# Mutating a helical minibinder against a SCO family protein

The target was a SCO family protein from Bacteroidota.

Target sequence: MKKIGFFLFSLLCLLGCDKQRLPYYNTAAFTPLWPGEQKISEEKIHRIARFRFTDQFDSAVSNHTFIGKIYVANFFFTSCPSICPKMTNHLKKVQQAFISNENVMLLSHSVLPWVDSTARLQEFAKIHQINYPKWRLVTGKKGEIYTLARQSYFAEEVAGFSRDSTSFVHTEHCLLVDKHGHLRGIYNGTLELEIDRMIEDINILLMEE

Starting binder: SAEEAERRAMAELERFAQRLMRKLRKEGPERYEDLMDELRAKFLRLAEGQSEAFRELYEEKMREARELYEELLRQQ

Backbone model:
Amino acid sequence: MKKIGFFLFSLLCLLGCDKQRLPYYNTAAFTPLWPGEQKISEEKIHRIARFRFTDQFDSAVSNHTFIGKIYVANFFFTSCPSICPKMTNHLKKVQQAFISNENVMLLSHSVLPWVDSTARLQEFAKIHQINYPKWRLVTGKKGEIYTLARQSYFAEEVAGFSRDSTSFVHTEHCLLVDKHGHLRGIYNGTLELEIDRMIEDINILLMEE
Amino acid sequence: SAEEAERRAMAELERFAQRLMRKLRKEGPERYEDLMDELRAKFLRLAEGQSEAFRELYEEKMREARELYEELLRQQ
Repeated sequence: MKKIGFFLFSLLCLLGCDKQRLPYYNTAAFTPLWPGEQKISEEKIHRIARFRFTDQFDSAVSNHTFIGKIYVANFFFTSCPSICPKMTNHLKKVQQAFISNENVMLLSHSVLPWVDSTARLQEFAKIHQINYPKWRLVTGKKGEIYTLARQSYFAEEVAGFSRDSTSFVHTEHCLLVDKHGHLRGIYNGTLELEIDRMIEDINILLMEE
Repeated sequence: SAEEAERRAMAELERFAQRLMRKLRKEGPERYEDLMDELRAKFLRLAEGQSEAFRELYEEKMREARELYEELLRQQ
């Protein structure tokens, strides 16, 4: 009776939670596509587009930088007075949780790249104790950063005001990218409880392979 | 569908509130105001186009968090 109930509970968990896998996100609606519930060929899963930017030490950062790695992507600018410091402090929890795991990285994109030189990014990293090369802060061409944010990360939009490539300053999302370039999680980076969930999800993702 | 989206939003709020209560127990009652601010922010982000049932769930989670907070204060 007690053992039968425990056995049935364990069996239901295995049937309903096929070994703790994260969903895929293919559209800006962020509708989760669960691997066990829907059969989707890998070719049809959304991938982060090609990108090439410059980090705080003038090094090139591209998709090749993250081959075989999991990374958290977000958007910021160094002169942001409150939201970006808050999100940066929350992401420092992620950095610390995975400080010894080279397969987990962070990638932060400046949305004011015409202000955020590599020297300003380096100063920002020093002030906030951002570890290199684990956490890359990147600048580059505004249009390329904004196109990537809109098309690959679905990171945009405050109330429909930002249909062009000029206004991403209000995105608070952190996005979890797996080692195949697939989007596996979306989180409000201003909320510590969301960052706690992201850390748990990264651990799940590390075990999926 | 609209019903499916609402069901997902309600489940998400429920899981968020459960994390909130675990963190409040672990870190103590001084975290209550900050965590309640996060619950409200989460609710507002999910609430656009949502039903009265969704708002009732939010109010239920606020009451549960407040009861836990008061319990933790009594233990100090």

All structures and mutational effects described here were predicted by computation, and none was measured experimentally.

## Design 1: M10K, R15D, L68V

M10K and R15D in the binder's first helix and L68V in its third replaced residues with no steady target contact. The design was a better predicted binder than the start and became the reference. Only D15 reached the target, grazing R197. An acid may suit that positive neighbour better than arginine did, though the contacts explained little.

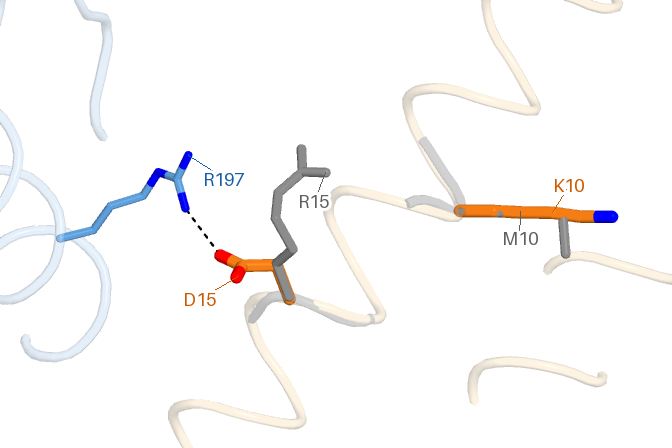
R15D and M10K with target R197, showing old side chains in gray, new ones in orange and target residues in blue. These views use one predicted model apiece and draw its polar contacts as dashes; some don't hold up in repeat predictions, and the text doesn't count them.

## Design 2: E12R, L20Q, E38Q

E12R reversed a charge near target E194, and L20Q replaced a leucine resting on target L193. E38Q neutralized a second-helix glutamate that lay against target L191 and E192 and hydrogen-bonded to the backbone of E192 and L193. Predicted binding was far weaker, with no reliable placement of the binder. Losing either the hydrophobic contact or the charged hydrogen-bond acceptor could have been responsible.

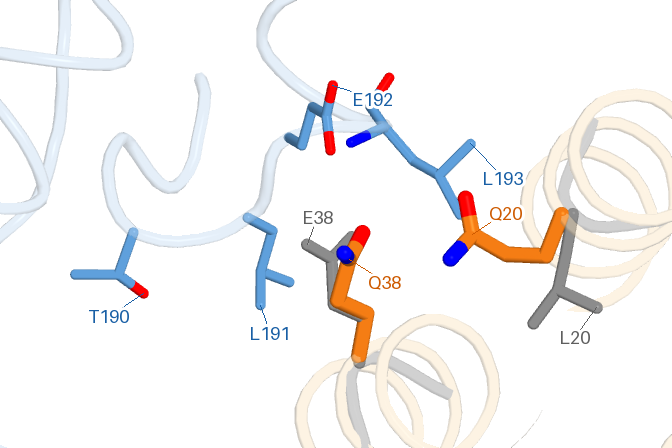
E38Q and L20Q overlaid on the reference pose, with target T190 to L193.

## Design 3: K23A, E38I, A41F

K23A removed a first-helix lysine that touched target L193 and formed salt bridges with E192 and D196. E38I replaced the backbone-binding glutamate, and A41F enlarged a residue that brushed target L191. The mutations were predicted to destabilize the complex severely, and no dependable model emerged. Alanine and isoleucine cannot make the original polar contacts, and phenylalanine may have added crowding.

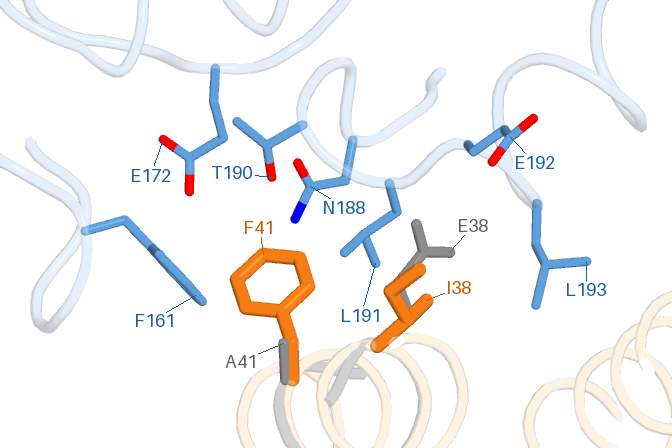
E38I and A41F on the reference pose, with target residues including F161, L191 and E192.

## Design 4: E12Y, E38N, R45K

E12Y removed the acid near target E194, E38N shortened and neutralized the backbone-binding side chain, and R45K altered a second-helix salt bridge to target E172. This was a much poorer predicted binder, with an uncertain position on the target. Asparagine may have fallen short of the backbone that E38 reached.

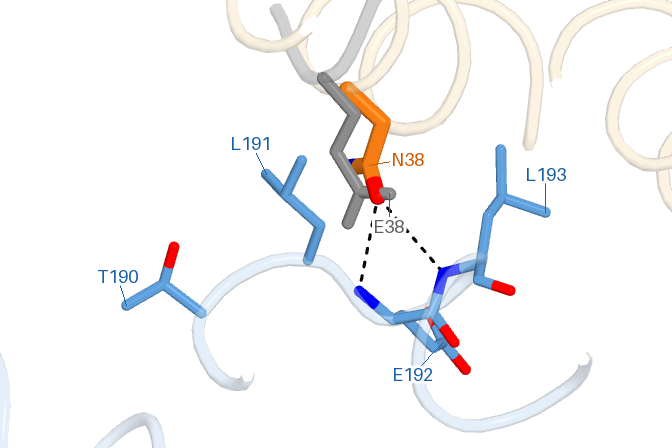
E38N with target T190 to L193.

## Design 5: D15E, E38D, A41G

D15E lengthened the acid beside target R197, E38D shortened the one at the target backbone, and A41G removed a methyl group near target L191. Although every charge was conserved, predicted binding weakened greatly and no convincing pose remained. Reach probably mattered at position 38, but glycine could also have loosened the helix.

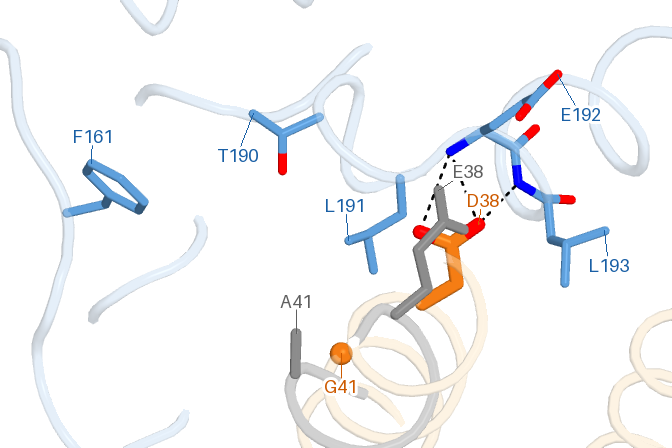
E38D and A41G with target F161 and T190 to L193.

## Design 6: F16Y, R31K, E38N

F16Y added a hydroxyl to the first-helix ring lying against target L191, L193 and E194. R31K changed a second-helix salt bridge to target E192, and E38N again altered the backbone contact. The complex was predicted to be far less stable and could not be modelled reliably. Burying a hydroxyl among leucines may have compounded the cost of shortening two polar side chains.

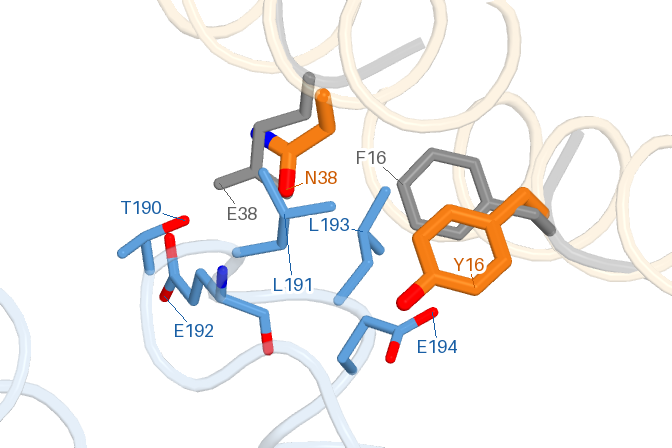
E38N and F16Y on the reference pose, with target T190 to E194.

## Design 7: D15I, E38Q, K42R

D15I removed the acid near target R197, and E38Q put an amide at the backbone contact. K42R replaced a second-helix lysine that touched target L191 and paired with E194. Predicted binding was much weaker, leaving the pose unresolved. Glutamine has glutamate's reach, so charge may also have mattered at position 38, although the other mutations could have contributed.

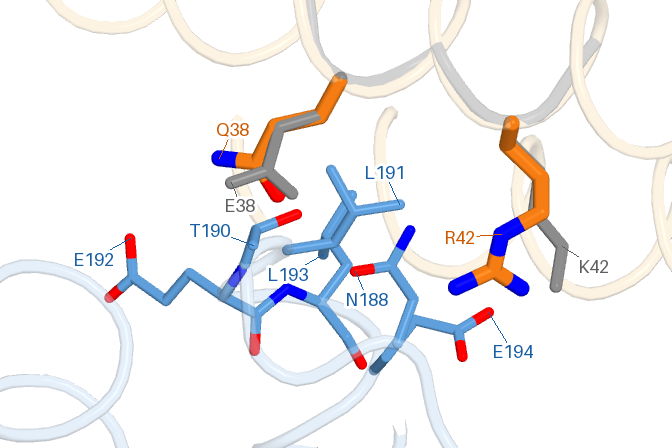
E38Q and K42R on the reference pose, with target N188 and T190 to E194.

## Design 8: R19Q, R31K, A41Y

R19Q replaced a first-helix arginine that lay along target R197 and paired with E200. R31K altered the bridge to target E192, and A41Y placed a ring beside target L191. The result was a far poorer predicted binder with no trustworthy pose. Keeping E38 was thus insufficient, perhaps because salt bridges were disrupted or tyrosine did not fit.

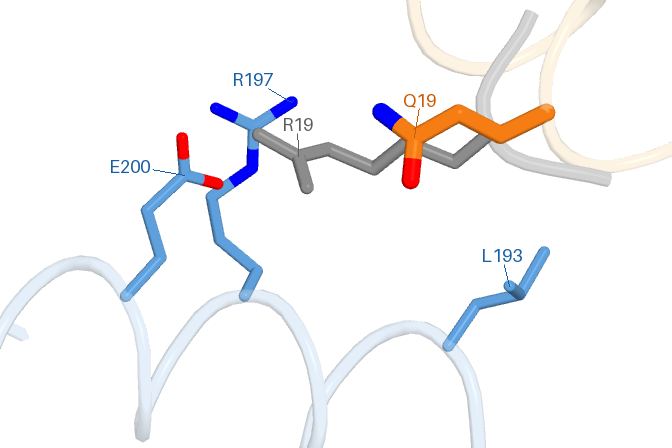
R19Q with target L193, R197 and E200.

## Design 9: K23R, R31K, R45Q

K23R and R31K swapped the basic residues around target E192, while R45Q removed the charge paired with target E172. Together they were predicted to destabilize the complex heavily, and the binder found no clear placement. The salt bridges around E192 may depend on side-chain shape as well as charge.

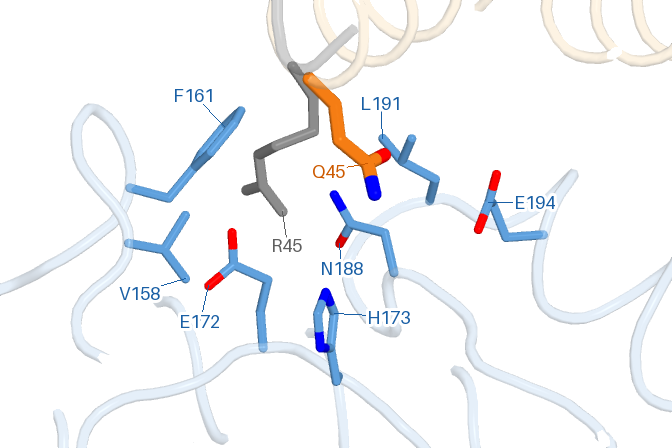
R45Q on the reference pose, with target residues including E172, H173 and N188.

## Design 10: F16L, R31I

F16L shrank the side chain covering target L191 and L193, and R31I removed a partner of target E192. Predicted binding fell steeply, without a credible model of the complex. Reduced hydrophobic coverage, the missing salt bridge or both were plausible causes.

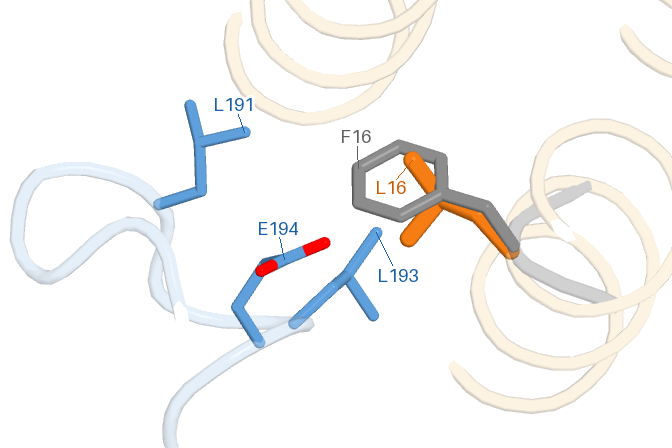
F16L on the reference pose, with target L191, L193 and E194.

## Design 11: M21R, R45F

M21R changed a first-helix residue with no steady target contact, and R45F gave up the salt bridge to target E172. The pair was predicted to stabilize the complex, and this design replaced design 1 as the reference.

Neither new residue contacted the target consistently. Elsewhere, binder R22 gained a salt bridge to target E200, binder K42 settled against target E194, and binder E12 no longer sat close to that acid. The benefit may therefore have been indirect, and the E172 bridge appeared dispensable.

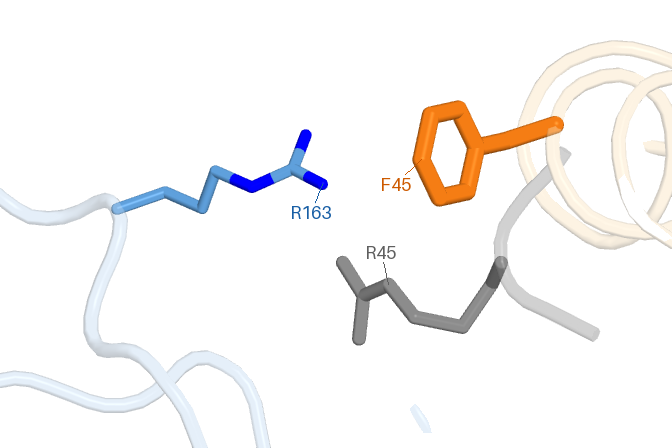
R45F with target R163, the earlier binder overlaid on the new pose.

## Design 12: L20F, L35E, K42A

L20F and L35E changed leucines that met target L193 from the first and second helices, while K42A removed contacts with target L191 and E194. This was a much poorer predicted binder than the reference. It adopted a different pose, with A42 against target P81 and neither F20 nor E35 in steady contact. Added bulk and charge probably spoiled the fit around L193.

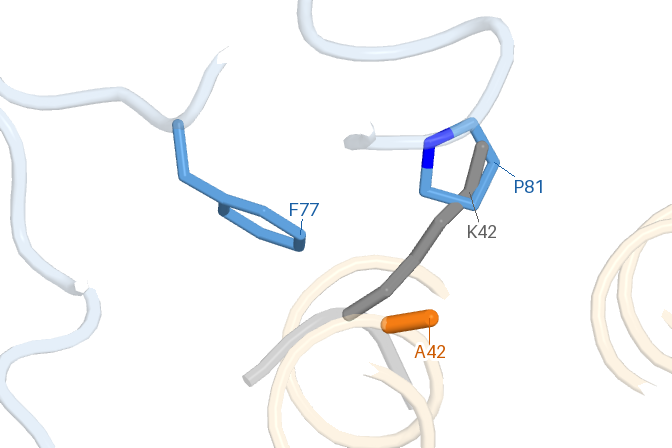
K42A with target F77 and P81, the earlier binder overlaid on the new pose.

## Design 13: E38Q, K42F

E38Q neutralized the backbone-binding glutamate, and K42F replaced the lysine that paired with target E194 but also lay near the positive R197. Predicted binding was weaker. Q38 kept the hydrogen bonds to the backbone of target E192 and L193, and F42 lay against target L191 and E194. A neutral amide may make those bonds less strongly than a carboxylate, which suits the exposed backbone NH groups at the start of a helix.

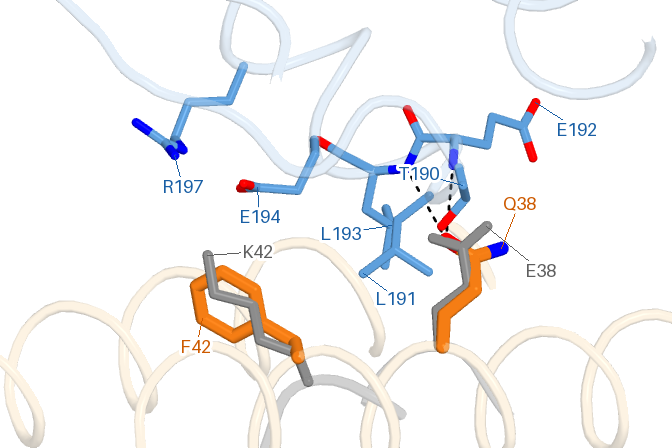
E38Q and K42F with target T190 to E194 and R197.

## Design 14: K42F, F45E, K61L

K42F again replaced the lysine on target L191 and E194, this time with E38 intact. F45E and the third-helix mutation K61L changed residues lacking steady target contacts. Predicted binding was stronger, and this became the reference.

F42 covered target L191 and E194, and E45 hydrogen-bonded to target H173 and N188. L61 made no steady contact, and binder R22 lost its bridge to target E200. The new hydrogen bonds plausibly helped. Finding F42 tolerated here also pointed to E38Q as the liability in design 13, though neither design isolated a mutation.

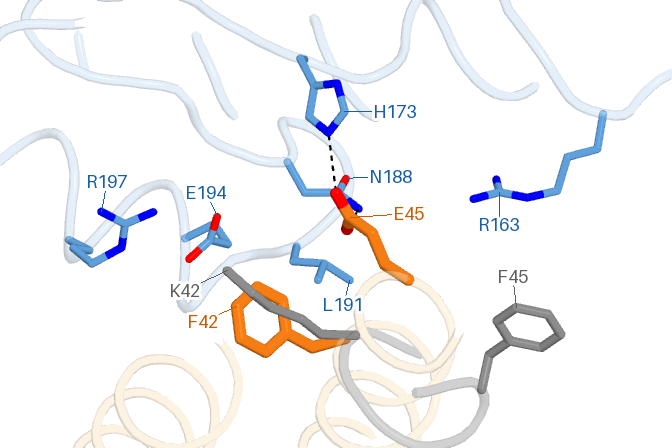
K42F and F45E with target residues including H173, N188, L191 and E194.

## Design 15: K23Q, L35V, E38D

K23Q removed the charge bridging target E192 and D196, L35V shortened a contact with target L193, and E38D shortened the backbone-binding acid. The mutations were predicted to destabilize the complex greatly, and its geometry became uncertain. All three probably loosened the hold on the same short stretch of target.

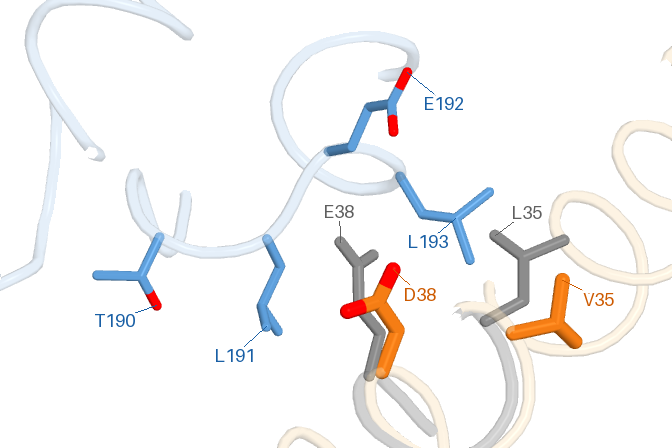
E38D and L35V on the reference pose, with target T190 to L193.

## Design 16: F16Y, K23R, R31Y

F16Y made the ring on target L191 and L193 more polar, while K23R and R31Y changed both basic partners of target E192. Predicted binding was far weaker, with no reliable pose, so the reference stood. As in design 9, disturbing the salt bridges to E192 was a possible cause, as was the new hydroxyl at position 16.

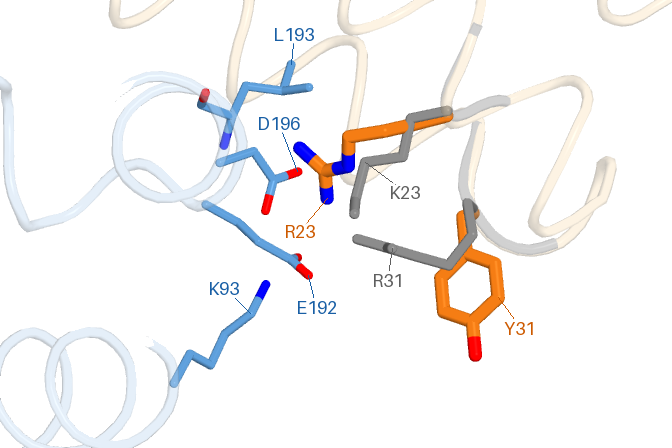
K23R and R31Y on the reference pose, with target K93, E192, L193 and D196.

## What the target wants from a binder

Design 14 was the best overall and a far better predicted binder than the start. It carried M10K, R15D, M21R, K42F, R45E, K61L and L68V.

Final binder: SAEEAERRAKAELEDFAQRLRRKLRKEGPERYEDLMDELRAFFLELAEGQSEAFRELYEELMREAREVYEELLRQQ

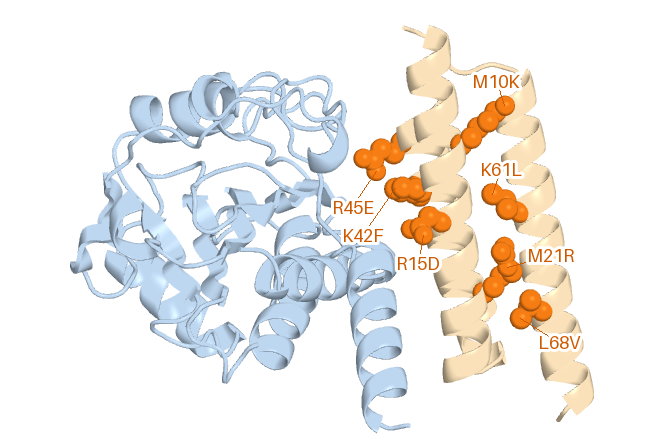
The final complex, with the target in pale blue, the binder in pale orange and side chains that differ from the start as orange spheres.

The predictions favored a binder built around target L191 to E194. Hydrophobic binder residues F16, L20, L35 and F42 covered the two target leucines, while a glutamate at position 38 bound the backbone of E192 and L193. Around this core, binder K23 and R31 paired with target E192, K23 also with D196, and R19 with E200. Position 45 was more permissive, and a glutamate there reached target H173 and N188.

The predictions argued against shortening or neutralizing E38, putting polar groups against the target leucines, and replacing K23 or R31, even with another basic residue. Because the mutations always came in groups, these preferences rested on recurring patterns and were not established for any single residue.